Student: The target is a YgjP-like metallopeptidase domain-containing protein from an unclassified Candidatus Peregrinibacteria bacterium, possibly just one domain of it. Which site does the binder, a nanobody, address?

Target: MSFFSLQTETPTFTLKVSSRARRLRLIVKETGEVIVTCPRWISRRRATQFVVQHESWIAVQQEKARRREGPRYSLSGGSLEEYQENKERARTIVTGLIAEFNAHYTFSYGTVRIKNTSSRWGSCSAKGNLNFNYRIAFLPRHLAEYIVVHELCHLKELNHSKRFWECVAETIPHYDLCRAELRK

Starting nanobody: QVQLQESGGGLVQAGGSLRLSCAASGRAYRIGTSGWFRQAPGKEREFVAAILWSGGRTKYVDSVKGRFTISRDNSKNTVYLEMNSLKPEDTAVYYCGADKYLTDTIDEEDDYDYWGQGTQVTVSS

Here is the predicted structure of the unmutated complex.
């Protein structure tokens, strides 16, 4: 796949030429980035014409992206400064929730760490160490509860088996709604 | 990321009219293309109509041209299918499809990533 960036007119877009593409396609990403994917037989000029043809719609989509009208909870875009400013508040929230919910489960666990990652809200190592994304501090309580319980239950069940979800349901019976709300 | 909900189906006599709605939720503001497909008993799903969210370009299968109208309301993230002069042959489950991409070809089932559950339209003679 070839990757090109063209800056001939506003809006700016990235051209991706793909041998697997059967048609010209245009998307505006959450970042506001405009990407056009086309097959090898479609010219760069034709791709540019398509962008110009739809520039009003593209501008509207980019404005909506700037206003963050998308999903409410995101792991992308976390800065080191934001992490440093919120790390300790996140730790306080997480350790309080662990204490609250582990009164039910009584699992043994290792360290609790607050991380700045873009891939997940939390994790549990094979040694029982619990990791949580600092952005959990920005979530409503019911979602933070779900994430904490999810990782606690990994101390008992390493995979997402039926037994794992039964464990989660002991304290978060509507965990499916929480999963849907977090939207991955 | 996008959830689609169809409504407006039902039973109607030949010559009657129905209006189907497809409300999008979740990340619906990112939809570039919407369409309607239908599946009659014992048949494969077939294209009915599609619309681009940019410029309003539409396409219809020949059998519904002049009788069906697809439209959209950007403020409600909703696509409509106005069905007039209904025939028994229009009896099917109607499915709403959507895709985040704008594309120059909008009549292929494989180009739609999001689907609703379908709504039954039954046209009696």
């Amino acid at each position: 796949m070839s990757f090109f960036s063209l800056q001939t007119e506003t809006p700016t877009f990235t051209l991706k030429v793909s041998s697997r593409a059967r048609r010209l396609r245009l998307i505006v990403k959450e970042t506001g980035e405009v990407i056009v994917t086309c097959p090898r037989w479609i010219s760069r000029r034709r791709a540019t014409q398509f962008v110009v043809q739809h520039e009003s719609w593209i501008a509207v989509q980019q404005e909506k992206a700037r206003r963050r009208e998308g999903p409410r909870y995101s792991l992308s875009g976390g800065s080191l400064e934001e992490y440093q400013e919120n790390k300790e508040r996140a730790r306080t929230i997480v350790t309080g929730l662990i204490a609250e919910f582990n009164a039910h489960y009584t699992f043994s666990y290792g360290t609790v760490r607050i991380k700045n990652t873009s891939s997940r809200w939390g994790s549990c190592s094979a040694k029982g160490n619990l990791n949580f994304n600092y952005r959990i501090a920005f979530l409503p309580r019911h979602l933070a509860e779900y994430i904490v319980v999810h990782e606690l239950c990994h101390l008992k069940e390493l995979n997402h088996s039926k037994r794992f979800w039964e464990c989660v349901a002991e304290t978060i019976p509507h965990y499916d709604l929480c999963r849907a709300e977090l939207r991955k | 990321q996008v959830q689609l909900q169809e409504s407006g189906g039902g039973l109607v006599q030949a010559g009657g009219s129905l209006r189907l709605s497809c409300a999008a939720s979740g990340r619906a503001y990112r939809i570039g293309t919407s369409g309607w497909f239908r599946q009659a008993p014992g048949k494969e799903r077939e294209f009915v109509a599609a619309i681009l969210w940019s410029g309003g370009r539409t396409k219809y299968v020949d059998s519904v041209k002049g009788r069906f109208t697809i439209s959209r309301d950007n403020s409600k993230n909703t696509v409509y299918l106005e069905m007039n002069s209904l025939k028994p042959e229009d009896t099917a489950v109607y499915y709403c499809g959507a895709d985040k991409y704008l594309t120059d070809t909008i009549d292929e089932e494989d180009d739609y990533d999001y689907w609703g559950q379908g709504t039954q339209v039954t046209v009696s003679s």

Tutor: A surface formed by the strand from Arg25 to Lys29, its flanking loops, and a helical stretch bearing Phe50, His54 and Trp57. Numbering runs sequentially along each chain, without an antibody scheme. Every structure and binding effect here is a computational prediction, with nothing measured.

Student: Start with R30Y and I31L in the nanobody's CDR1. Arg30 hydrogen-bonds to the backbone of target Val28 and Lys29 and rests against Lys29 and Glu30; Ile31 grazes target Trp57. Is the pair likely to harm binding?

Tutor: No, it is likely neutral, and the starting design remains the current lead. Tyr30 only brushes target Gln61 and Arg68, while Leu31 still grazes Trp57. Arginine's hydrogen bonds appear dispensable.

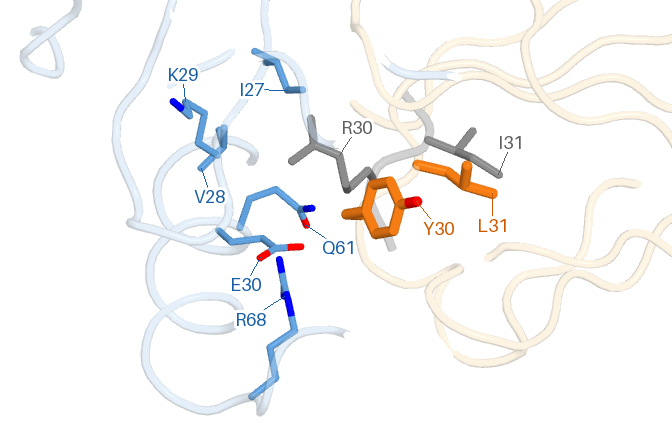
R30Y and I31L near target Val28, Lys29, Glu30 and Gln61, with old side chains gray, new ones orange and target residues blue. The close-ups each come from a single predicted structure, whose polar contacts are dashed; only those that persist from model to model count as bonds in the text.

Student: Take G32L and T103I. Gly32 skims target Trp57, and Thr103, in CDR3, hydrogen-bonds to the target's Leu24 backbone. Is this variant a predicted improvement?

Tutor: No, it's a step backward, with no reliable binding pose. Isoleucine lacks threonine's hydroxyl, and leucine may crowd the space at glycine; either could be responsible.

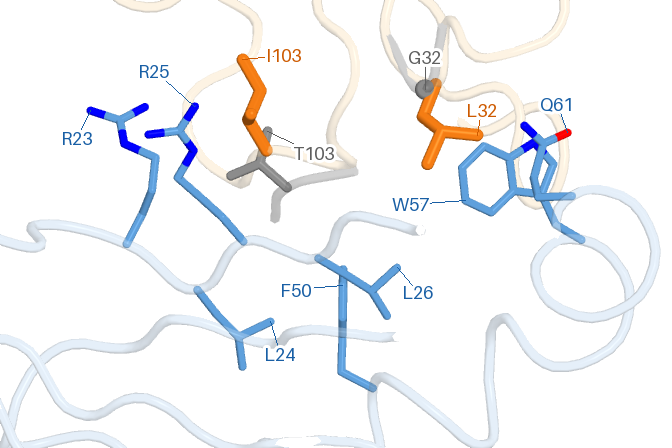
T103I and G32L overlaid on the earlier pose, near target Leu24 and Trp57.

Student: What about Y29F, W53S, K100V and T103S? Tyr29 touches target Lys64 and bonds to Gln61 through a backbone hydrogen bond. Trp53 grazes target Trp57, Lys100 leans on target Ile27, and Thr103 has its Leu24 bond. Can these be expected to benefit binding?

Tutor: No, together they look inconsequential, and none is kept. Phe29 retains Lys64, Ser53 settles against Trp57, and Val100 barely reaches target Leu26 and Ile27. Ser103 preserves the Leu24 bond, presumably through its own hydroxyl.

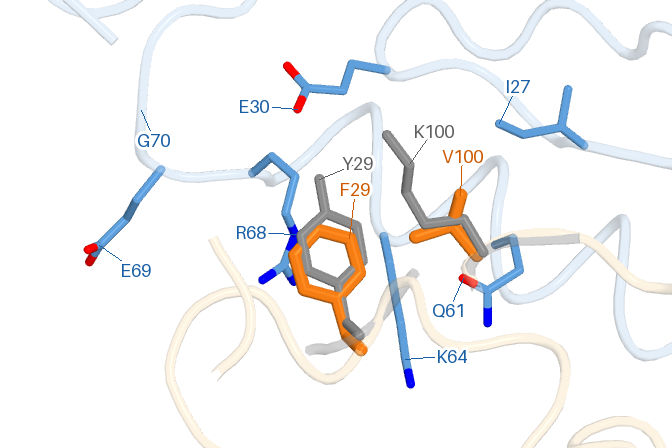
Y29F and K100V near target Ile27, Gln61 and Lys64.

Student: Consider G26S and Y101P. Gly26 has no steady target contact, while Tyr101 lies against target Arg25 and Ile27. Do they leave predicted binding intact?

Tutor: No, they impair it severely, and no dependable pose emerges. I suspect the proline, which removes the aromatic ring and constrains the backbone beside the target strand, though G26S isn't cleared.

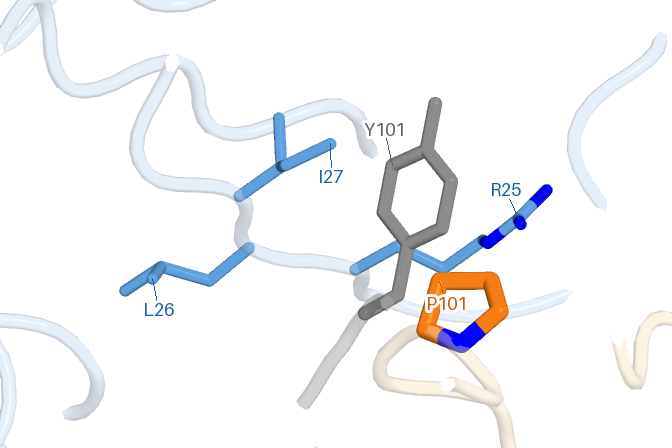
Y101P overlaid on the earlier pose, beside target Arg25, Leu26 and Ile27.

Student: Now W53M, S54H, Y101I and L102V. Trp53 and Tyr101 sit as before. Ser54, in CDR2, hydrogen-bonds to target His54 and touches Trp57. Leu102 pairs backbone to backbone with target Leu26 and nestles among Leu26, Phe50, His54 and Trp57. Is this likely harmful?

Tutor: Yes, likely very harmful, leaving no trustworthy pose. Contacts with both strand and helix are altered at once, so blame can't be assigned.

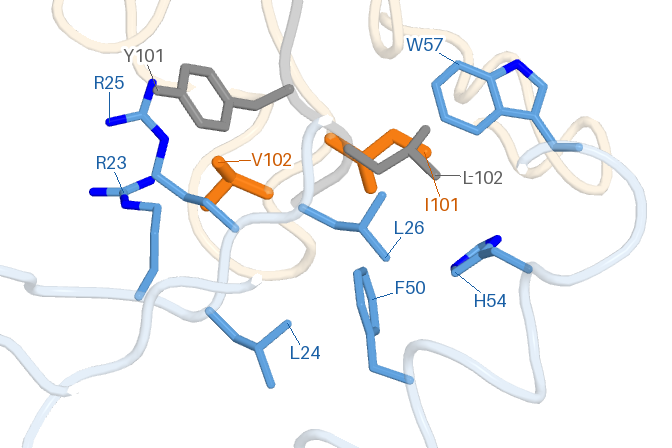
L102V and Y101I overlaid on the earlier pose, near target Arg25, Leu26, Phe50 and Trp57.

Student: S54D and Y101L replace the serine bonded to target His54 and the tyrosine on target Arg25 and Ile27. Is that a predicted improvement on the current lead?

Tutor: No, it's a large step backward, without a credible pose. Leucine may not substitute for a flat ring, and aspartate's charge may be unwelcome beside Trp57.

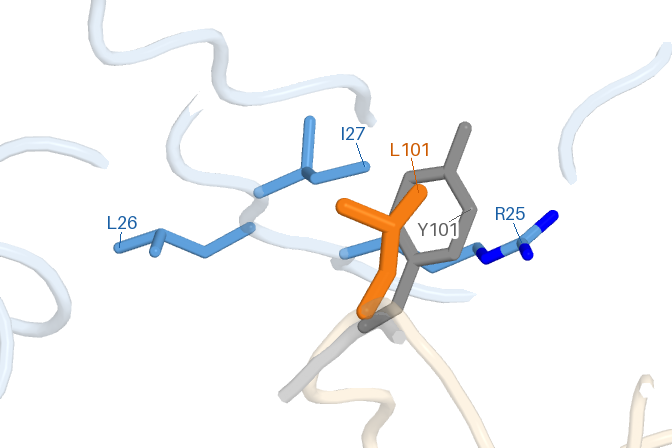
Y101L overlaid on the earlier pose, beside target Arg25, Leu26 and Ile27.

Student: How about L102I and T105V? Leu102 occupies that patch between target Leu26 and the helix, and Thr105 rests on target Arg23. Can they be regarded as beneficial in the model?

Tutor: Yes, they are, and this variant becomes the current lead. Ile102 keeps the Leu26 backbone bond and packs against Phe50, His54 and Trp57; Val105 stays on Arg23. The contacts hardly explain the gain, but both new residues favor extended backbones, which might suit strand pairing.

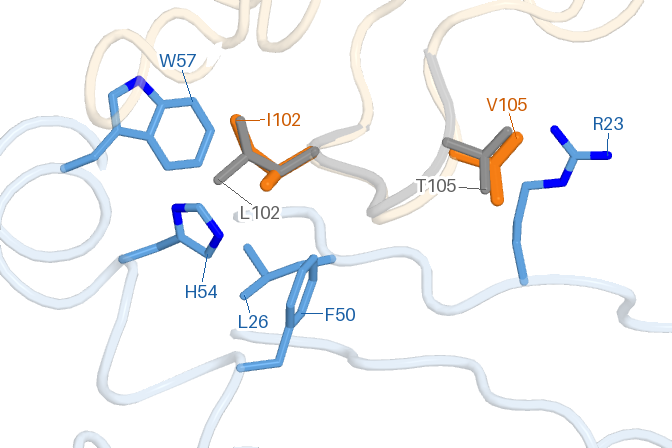
L102I and T105V near target Arg23, Leu26, Phe50, His54 and Trp57.

Student: Take L52F and Y101N. Leu52 just reaches target His54, and Tyr101 covers target Arg25 and Ile27. Is binding expected to stay intact?

Tutor: No, it is badly impaired, and the pose becomes uncertain. Small, polar asparagine would cover Ile27 poorly. Every variant replacing Tyr101 so far fares badly, though each carries another change.

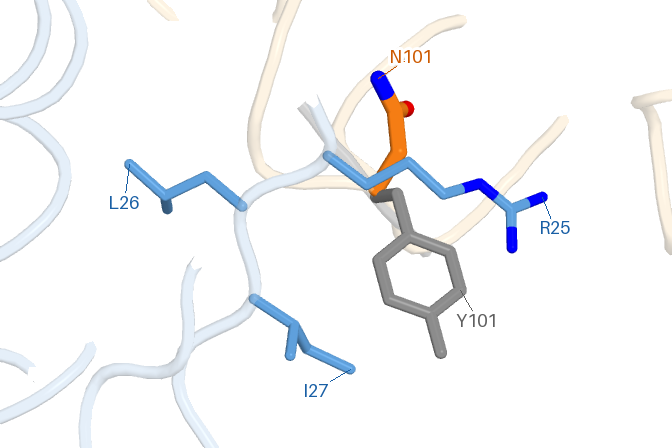
Y101N overlaid on the earlier pose, beside target Arg25, Leu26 and Ile27.

Student: Next come R27Y and Y29F. Arg27 forms a salt bridge with target Glu30. In the current lead, Tyr29 contacts target Lys64 and Arg68, hydrogen-bonding to the latter. Are these likely harmful?

Tutor: Yes, likely harmful. Tyr27 scarcely meets Glu30, and Phe29 keeps only Lys64. Y29F was tolerated in an earlier combination, which points toward the lost salt bridge, but the missing Arg68 bond could matter too.

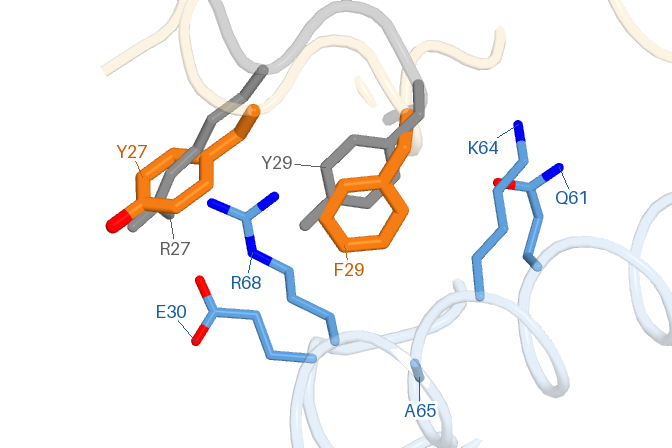
Y29F and R27Y near target Glu30, Lys64 and Arg68.

Student: S54D and I102V change the serine at target His54 and the isoleucine against target Phe50, His54 and Trp57. Is this a predicted improvement?

Tutor: No, it's far behind, with no convincing pose, even though Tyr101 is retained. Valine may underfill the patch, or aspartate may disturb the His54 contact. Both previously appeared only in poor variants, so I can't separate them.

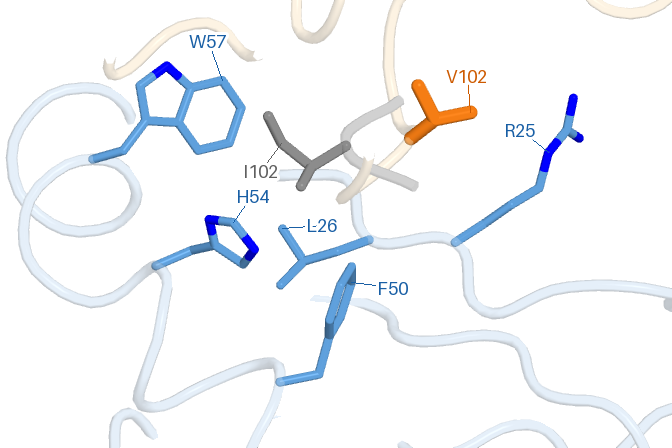
I102V overlaid on the earlier pose, near target Leu26, Phe50, His54 and Trp57.

Student: Consider R27Q, Y29G, I102S and T103A. On the target, the old residues respectively engage Glu30, Lys64 and Arg68, the aromatic patch, and the Leu24 backbone. Can this be expected to help?

Tutor: No, it looks strongly detrimental, and no pose is dependable. Giving up a charge, a ring, hydrophobic bulk and a hydroxyl together probably leaves too little to hold on with.

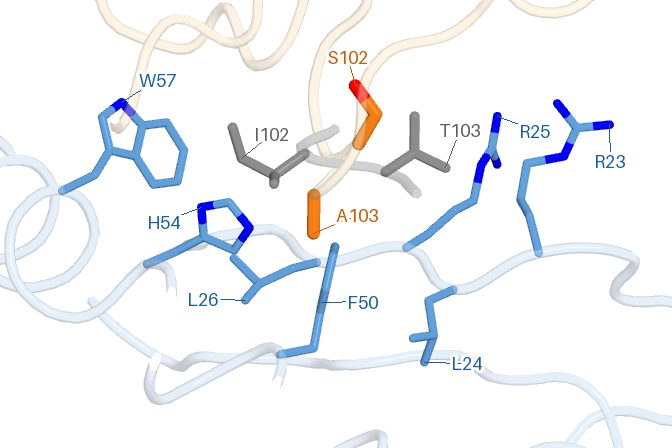
I102S and T103A overlaid on the earlier pose, near target Leu24, Leu26, Phe50 and Trp57.

Student: Now G32L with T103Y, replacing the glycine skimming target Trp57 and the threonine bonded to target Leu24. Does predicted binding stay intact?

Tutor: No, it suffers greatly, and the placement is unreliable. Both G32L variants also enlarge residue 103, so crowding at either position is plausible.

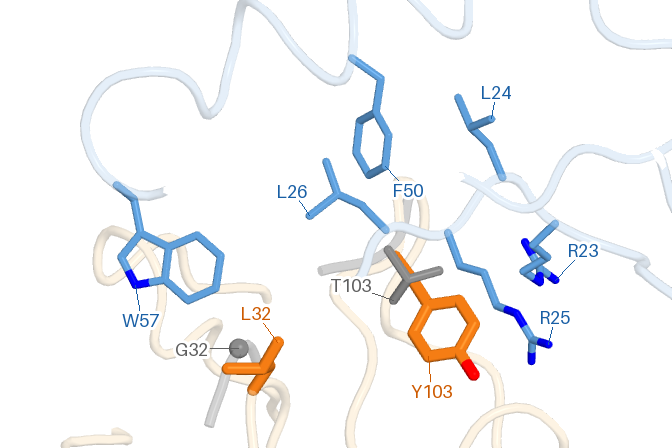
T103Y and G32L near target Leu24, Phe50 and Trp57.

Student: What about T103S and D104E? Thr103 has its Leu24 bond. Asp104 touches target Arg23 and Leu24 and hydrogen-bonds to the Leu24 backbone, including through its own backbone. Are they likely harmful?

Tutor: No, likely beneficial, and both enter the current lead. Ser103 now makes only glancing contacts. Glu104 keeps the backbone pairing, packs against target Leu24 and Phe50, and forms a salt bridge with target Arg46. Its extra reach plausibly explains the gain, although it isn't isolated. Meanwhile, binder Arg27 comes near the like-charged target Arg68.

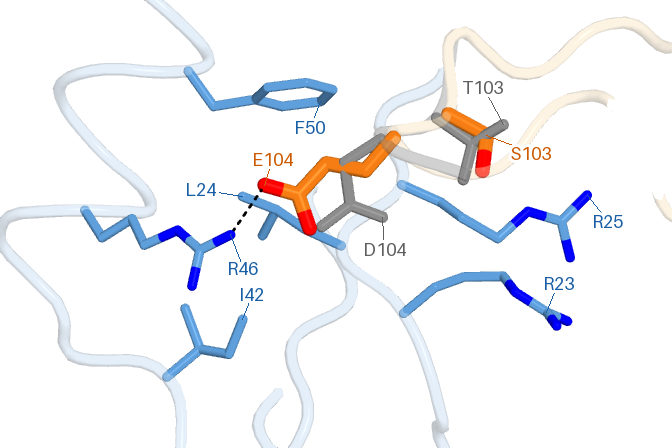
D104E and T103S near target Arg23, Leu24, Arg46 and Phe50.

Student: Take R30D, G32E, S54R and Y101I. Arg30 now rests on target Glu30, Gly32 skims target Trp57, Ser54 bonds to target His54, and Tyr101 spans target Arg25 through Ile27. Is this a predicted improvement?

Tutor: No, it's a major step backward, lacking a reliable pose. Aspartate could repel Glu30, glutamate and arginine could crowd the helix, and the tyrosine ring is gone again.

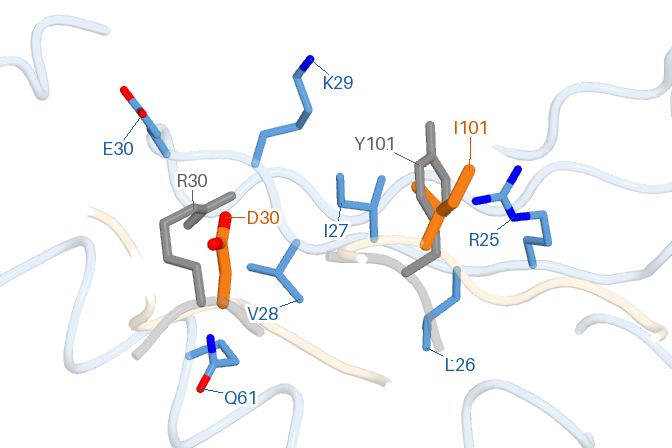
R30D and Y101I overlaid on the earlier pose, near target Arg25, Ile27 and Glu30.

Student: How about R30S, S34M, W53F and D113K? Arg30 touches target Glu30, Trp53 grazes target Trp57, and neither Ser34 nor Asp113 steadily contacts the target. Can they be regarded as beneficial in the model?

Tutor: Yes, they are, and all four join the current lead. Ser30 brushes target Val28, Trp57 and Gln61, Phe53 still grazes Trp57, and Met34 and Lys113 make no steady contact. The pose shifts: binder Tyr29 trades target Lys64 and Arg68 for Glu30, and binder Arg27 is no longer close to Arg68. Reduced repulsion may help, but no single change earns the credit.

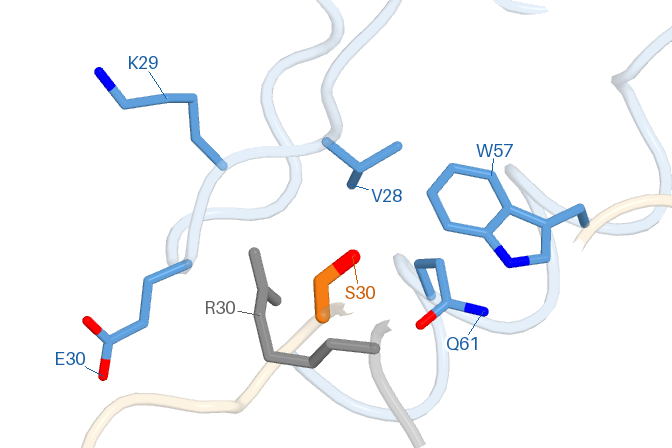
R30S near target Val28, Glu30, Trp57 and Gln61.

Student: Consider F53I and E104Y. Phe53 grazes target Trp57; Glu104 bonds to target Leu24, lies against Phe50 and bridges to Arg46. Do they leave predicted binding intact?

Tutor: No, they impair it greatly. Ile53 still grazes Trp57, but Tyr104 keeps only packing on Leu24. The pose shifts, and binder Asp99 loses a salt bridge with target Arg25. Losing glutamate's charge and hydrogen bonds is the likelier cause.

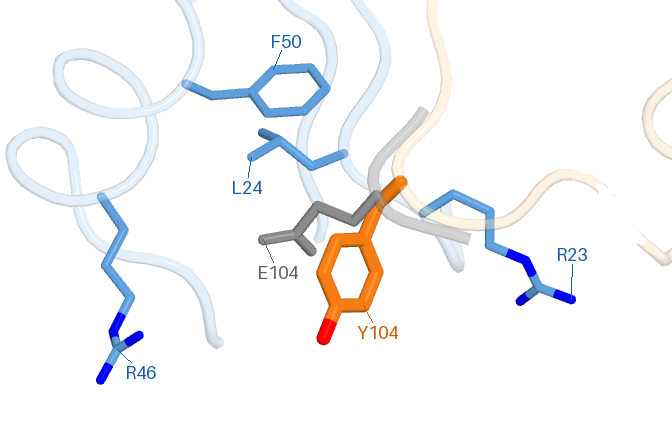
E104Y near target Arg23, Leu24, Arg46 and Phe50.

Student: Which design is best overall?

Tutor: The one carrying R30S, S34M, W53F, L102I, T103S, D104E, T105V and D113K. Its predicted binding is far better than the start's, with a confidently modelled interface.

Final nanobody: QVQLQESGGGLVQAGGSLRLSCAASGRAYSIGTMGWFRQAPGKEREFVAAILFSGGRTKYVDSVKGRFTISRDNSKNTVYLEMNSLKPEDTAVYYCGADKYISEVIDEEDDYKYWGQGTQVTVSS

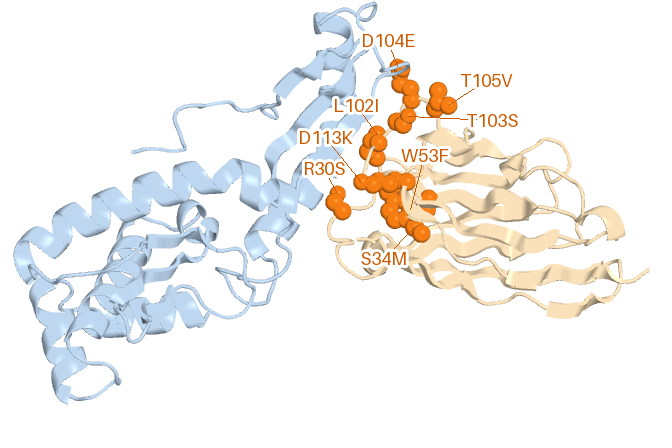
The final complex, with target pale blue, binder pale orange and changed side chains as orange spheres.

Student: So what does this target want from a binder?

Tutor: The predictions favor a CDR3 running along the target strand, with residues 102 and 104 pairing backbones with target Leu26 and Leu24. They favor tyrosine at 101 over target Arg25 through Ile27, a hydrophobic isoleucine at 102 against target His54 and Trp57, a small hydroxyl residue at 103, and glutamate at 104 reaching target Arg46. Binder Lys100 and Val105 add packing on target Ile27 and Arg23.

Around that core, the models favor complementary charges: binder Asp99 with target Arg25, binder Asp111 with target Arg23, and binder Arg27 with target Glu30. Binder Ser54 suits target His54, while positions 30 and 53 tolerate more variety.

They disfavor replacing Tyr101 or Ser54, shrinking 102, adding bulk at 32 or 103, and giving up the charge at 27 or 104. Each warning comes from combined changes, so it remains an inference about the individual position.